The binder covered a largely nonpolar patch on primosomal replication protein N from Betaproteobacteria, made up of a short helix and the strands and loops beside it. All structures and outcomes here were computed, and no binding was measured.

Target: MLTGKLLELAALRYTPAGIPALNFRIVHHSQQVEAGSPRLVECEMPALALGQTALLLAGAKPGDALRLTGFLAAKSLKSRTPVLHVNEIEFLEGIDHGI

Starting binder, a 69-residue minibinder: SNEEEEYEEVLEFLIAFAEQLRGYSLPVRLKIFRRAAKEIRKFLKDEMGFSDEEIDEILGEVEKVIRSD

Computed backbone of the complex, before any changes:
């Protein structure tokens, strides 16, 4: 589970099997305790949504706060850059209060 | 027919999308749906080959689900 704000959205696209797909980036902020010491965390994560989840993301906009559930996978066989594969989205406060 | 089966499969897929919005208030559900609908229309027309009339029917059914409790 990862919380963050939607940073960037690519255009909705389709896999060769015809499944909707949407690449996006999320920025995460939190405060953690590591070895007994507080630590502020900020990171960006590339993410991918497929199917109905991609359609949900198509209804969001940059700045929206999201809670995401999914798994990490390598970008490709040759790239170990992690991508968050999203199975479930919850839209949080501040969604679509304006445009 | 294959066309009828394809229509119903797409409708079921989009209804499943709509069901994932039930946890939100109606205004939020409609705003998300309306934004997503722009991309859904392109998908149905460009990738699935539905007519504008068929797309209106499909999205009308999906909106009924969005509005239902």
């Amino acid at each position: 589970m990862l919380t963050g704000k939607l940073l960037e959205l690519a255009a909705l696209r389709y896999t060769p099997a015809g499944i909707p797909a949407l690449n996006f980036r999320i920025v995460h902020h939190s405060q953690q305790v590591e070895a007994g010491s507080p630590r502020l965390v900020e990171c960006e994560m590339p993410a991918l949504a497929l199917g109905q989840t991609a359609l949900l993301l198509a209804g969001a906009k940059p700045g929206d706060a999201l809670r995401l559930t999914g798994f990490l996978a390598a970008k490709s066989l040759k790239s170990r850059t992690p991508v968050l594969h999203v199975n479930e989205i919850e839209f949080l406060e501040g969604i679509d209060h304006g445009i | 027919s294959n066309e009828e089966e394809e229509y119903e499969e797409v409708l079921e897929f989009l209804i499943a999308f709509a069901e994932q919005l039930r946890g939100y208030s109606l205004p939020v559900r409609l705003k998300i749906f309306r934004r997503a609908a722009k991309e859904i229309r392109k998908f149905l027309k460009d990738e699935m080959g539905f007519s504008d009339e068929e797309i209106d029917e499909i999205l009308g059914e999906v909106e009924k689900v969005i509005r239902s409790d």

The binder's first two helices lay over the target helix bearing Q52, L55, L56, A58 and G59, with target Y14 on one flank and F91 on the other. Each mutant was compared with its parent, the best design so far, and replaced it only if it did better.

## Mutant 1: F13M and V65R

F13M with V65R weakened predicted affinity. Binder F13, in helix 1, had rested against target P20, G51, Q52 and L55, while V65, in helix 3, had no steady contact. The mutant could not be placed reliably, and neither mutation could be blamed alone.

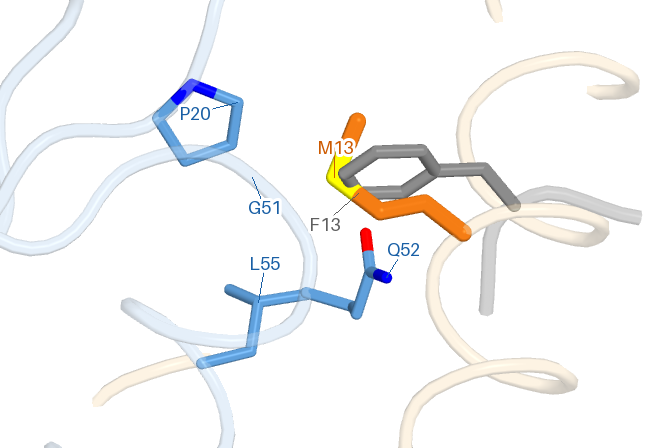
F13M near target P20, G51, Q52 and L55, with the old side chain gray, the new one orange and target residues blue. Each close-up shows one of several predicted models, with close polar atoms joined by dashes; the text goes by what most predictions agree on, which may be fewer bonds.

## Mutant 2: Q20N, A36G and E39P

Q20N, A36G and E39P greatly destabilized the modelled complex, leaving its arrangement uncertain. Binder Q20 had touched target L56, A36 had touched A58, and E39 had reached L12 and A58. Glycine and proline both disfavor helices, so together they may have disrupted helix 2.

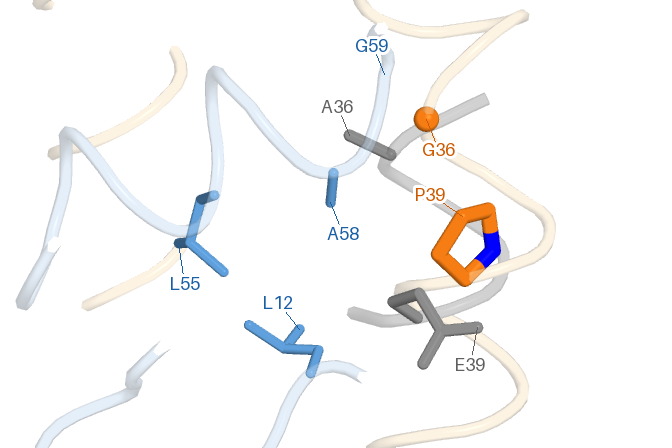
E39P and A36G near target L12, L55, A58 and G59.

## Mutant 3: Q20N and E47M

For predicted binding, Q20N with E47M was detrimental. Binder Q20 had met target L56, and E47 had lain against target Y14. Shortening one and removing the other's charge could each have mattered, but no dependable placement emerged to tell them apart.

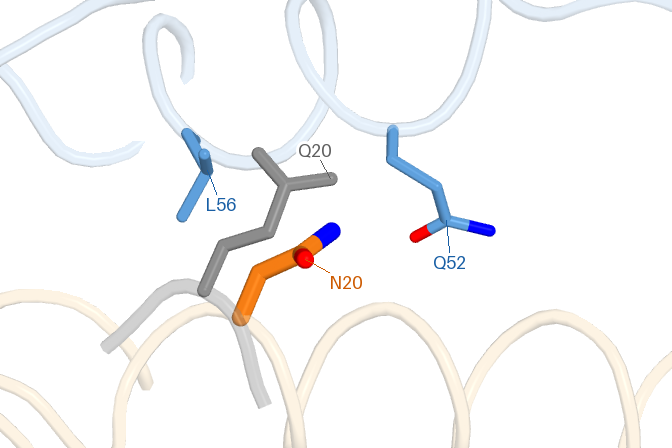
Q20N near target Q52 and L56.

## Mutant 4: L14M

L14M left predicted affinity about the same. Binder L14, in helix 1, only grazed target L55. Methionine made fuller contact, and binder F43 gained contact with target P20, yet these additions brought no clear benefit, and the parent stayed.

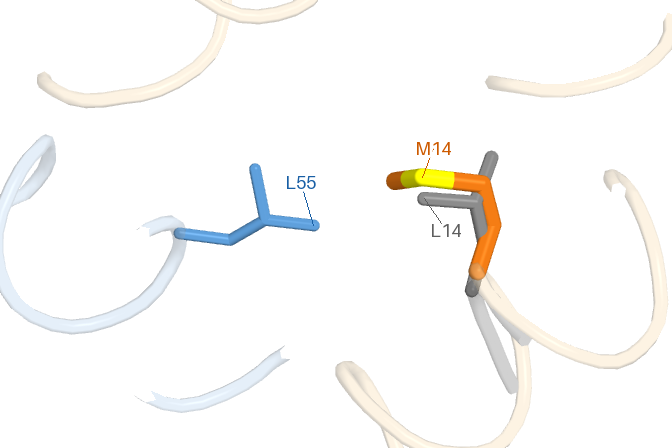
L14M beside target L55.

## Mutant 5: R35L

R35L severely destabilized the predicted complex, which had no trustworthy arrangement. Binder R35, in helix 2, had lain along target G59 and K61 and hydrogen-bonded to the G59 backbone. Leucine's side chain cannot form that bond, which probably outweighed removing a positive charge near K61.

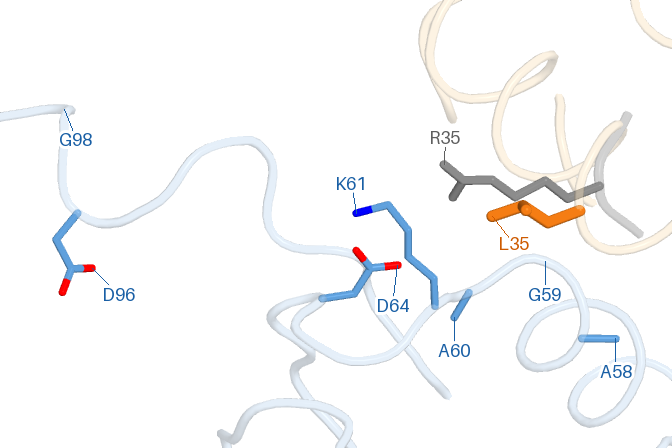
R35L near target G59, K61 and D64.

## Mutant 6: F43V

F43V was roughly neutral for predicted binding and was not kept. Valine preserved the helix 2 contact with target Y14 and added L12, while binder M48 also reached Y14. An aromatic ring appeared unnecessary here.

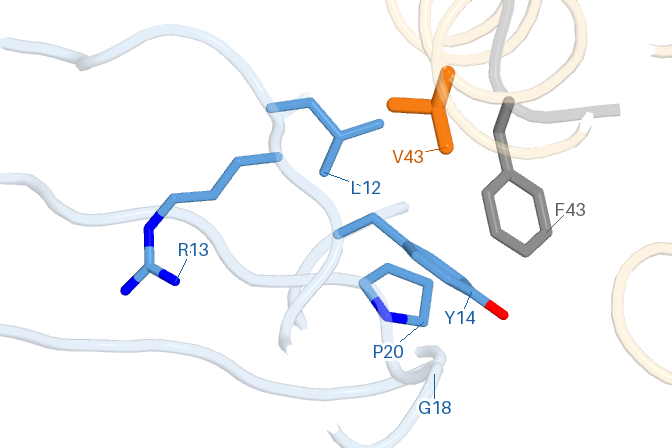
F43V near target L12, Y14 and P20.

## Mutant 7: V28F and F43M

V28F with F43M greatly improved predicted affinity, and this mutant became the parent. Binder V28, early in helix 2, had made no steady contact, whereas phenylalanine reached target F91 and E93. M43 kept the contact with target Y14. The new aromatic packing was a plausible source of the gain, although neither mutation was tested alone.

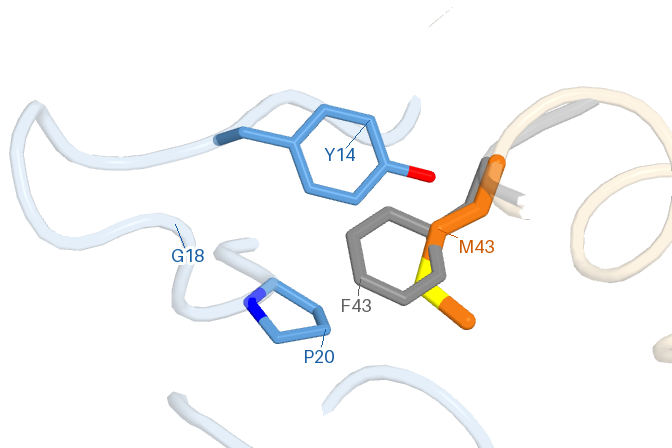
F43M near target Y14, G18 and P20.

## Mutant 8: R35W

R35W strongly destabilized the modelled complex, and the binder's position became uncertain. In the new parent, R35 formed a salt bridge with target D64 as well as its hydrogen bond to G59. Tryptophan is bulky and uncharged, and probably could not reproduce that pairing.

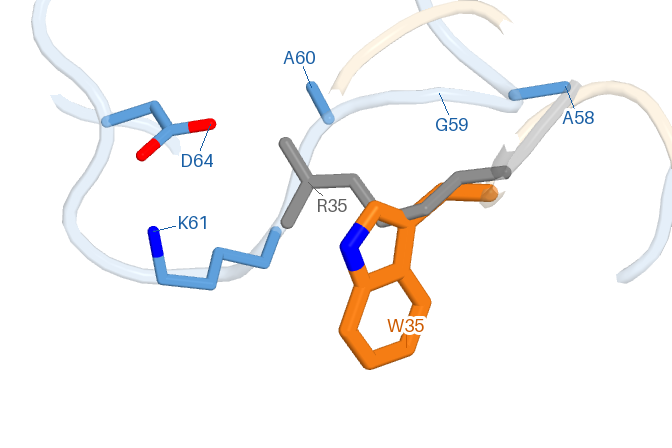
R35W near target G59, K61 and D64.

## Mutant 9: I32N and E39F

I32N with E39F was highly detrimental to predicted binding. Binder I32 had touched target G59 and F91; asparagine lost F91 and hydrogen-bonded to the L56 backbone. F39 retained target L12 and A58 and added a backbone hydrogen bond with Y14, while binder K31 came near the like-charged target K61. Lost nonpolar packing may have cost more than the bonds returned, but the mutations were not separated.

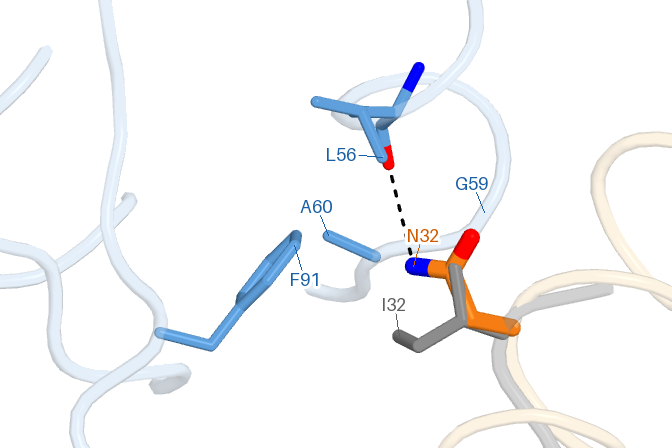
I32N near target L56, G59 and F91.

## Mutant 10: I40W

I40W sharply weakened predicted affinity. Like isoleucine, tryptophan touched target L55, and it added a hydrogen bond to that residue's backbone. Other contacts formed too, but binder A16 and F17 lost target Q52, and Q20 lost L56. The large ring on helix 2 seemed to shift helix 1 out of place.

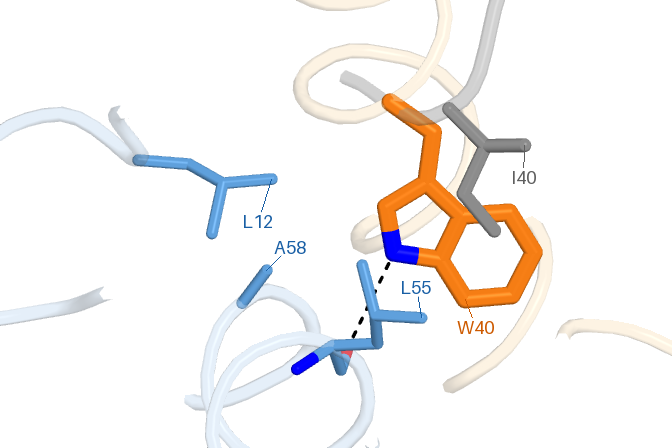
I40W near target L12, L55 and A58.

## Mutant 11: R35V

R35V destabilized the predicted complex. Valine still touched target G59 but lost the hydrogen bond, the K61 contact and the D64 salt bridge, while binder K31 approached K61's positive charge. All three replacements pointed to a need for arginine's long reach and charged tip.

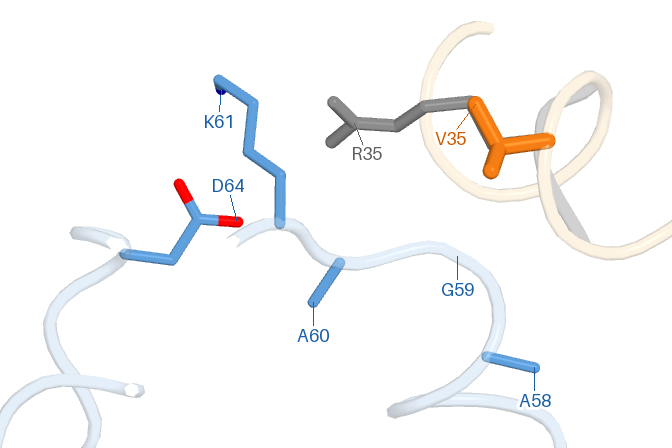
R35V near target G59, K61 and D64.

## Mutant 12: I40K

For predicted binding, I40K was very detrimental, and no reliable placement was found. Lysine probably put a charge against nonpolar target L55. Taken with I40W, this suggested a site suited to a hydrophobic side chain of moderate size.

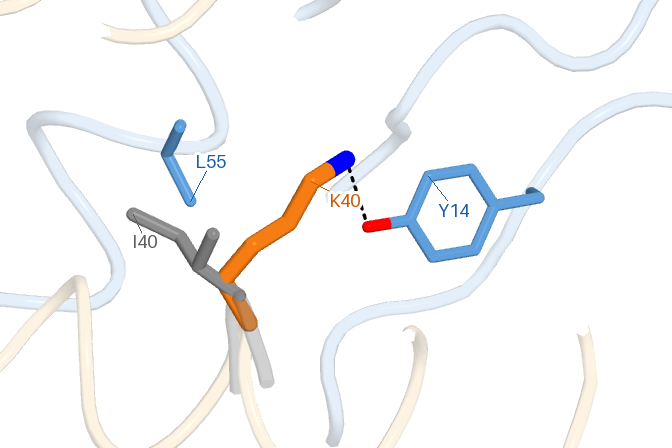
I40K near target Y14 and L55.

## Mutant 13: E39K

E39K improved predicted affinity and was carried forward. Lysine kept glutamate's contacts with target L12 and A58 and added a hydrogen bond to the A58 backbone, likely because its amine can donate to a carbonyl. Farther along helix 2, binder M43 gained target L12, and E47 gained R13 and a hydrogen bond to the Y14 backbone.

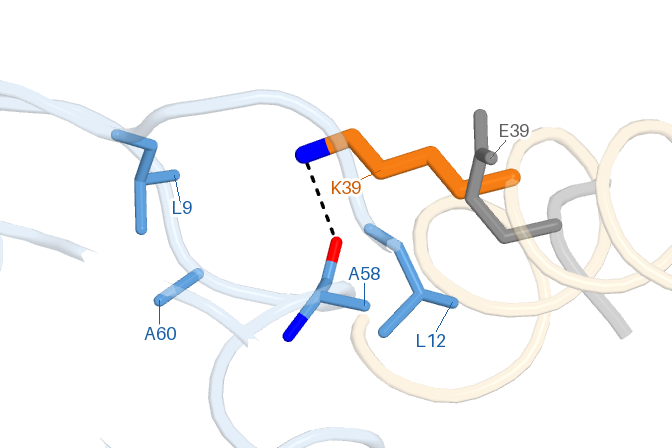
E39K near target L9, L12, A58 and A60.

## Mutant 14: F17V and Q20N

F17V with Q20N destabilized the modelled complex. Valine kept phenylalanine's contacts with target Q52, L55 and L56, but the shorter N20 only brushed Q52 and L56. Binder F13 lost a backbone hydrogen bond with Q52, and Y24 and S25 lost target E93, although Y24 and F28 gained G94. Q20N was a suspect, having appeared only in poorer mutants, but never alone.

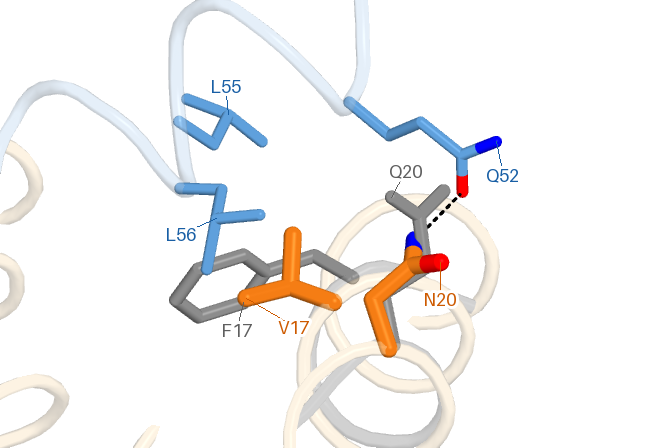
F17V and Q20N near target Q52, L55 and L56.

## Mutant 15: F17Y and M43E

F17Y with M43E was detrimental to predicted binding. Tyrosine retained target Q52, L55 and L56. Glutamate kept target L12 and Y14 but gave up methionine's contacts with R13 and P20, and binder E47 lost its hold on R13 and Y14. A charge at position 43 may have unsettled this flank, though F17Y could have contributed.

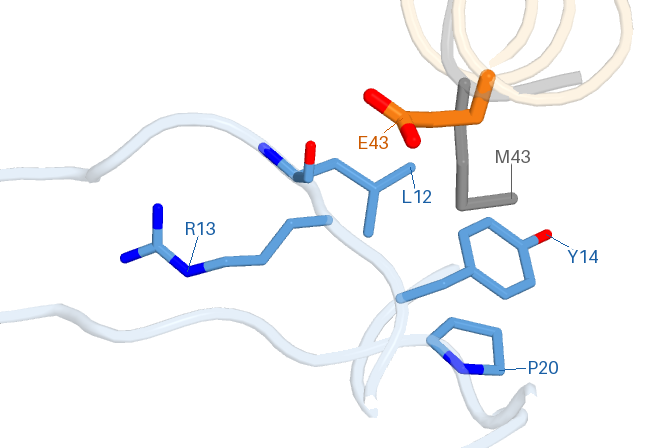
M43E near target L12, R13, Y14 and P20.

## Mutant 16: E8A, F13M and F17V

E8A, F13M and F17V together improved predicted affinity and were kept. Binder position 8 had no steady contact before or after. M13 and V17 touched the same target residues as the phenylalanines, although position 13 lost its backbone hydrogen bond. Binder Q20 gained a hydrogen bond to target Q52, and Y24 lost E93. F13M and F17V had each appeared in a poorer mutant, so their surroundings seemed to matter, and no single mutation could take the credit.

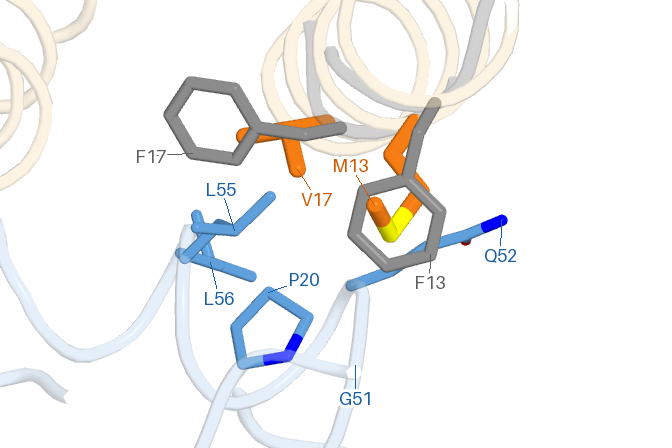
F13M and F17V near target P20, G51, Q52, L55 and L56.

## What the predictions favored

Mutant 16 was the best design, carrying E8A, F13M, F17V, V28F, E39K and F43M. Its interface was modelled with confidence, and its predicted binding was far better than the starting binder's.

Final binder: SNEEEEYAEVLEMLIAVAEQLRGYSLPFRLKIFRRAAKKIRKMLKDEMGFSDEEIDEILGEVEKVIRSD

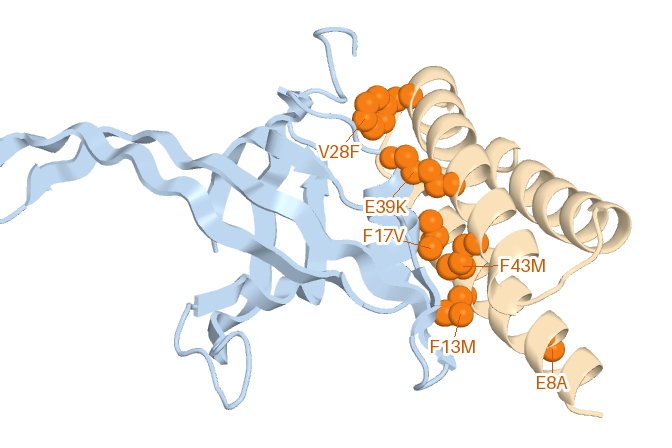
The final complex, with the target pale blue, the binder pale orange and the side chains that differ from the start as orange spheres.

The predictions favored nonpolar side chains over the target helix, with binder M13, V17, L21 and I40 covering L55 and L56. On the flanks, binder Y24, F28 and I32 gathered around target F91, and M43 and E47 met target Y14. Long polar side chains suited the rim: binder R35 reached the target's G59 backbone and D64, K39 the A58 backbone, and Q20 the Q52 residue.

The clearest things to avoid were replacing R35 with a hydrophobic residue and putting bulk or charge at position 40. Combined mutations also cautioned, less firmly, against shortening Q20, polar residues at 32, an acid at 43, and glycine or proline within helix 2.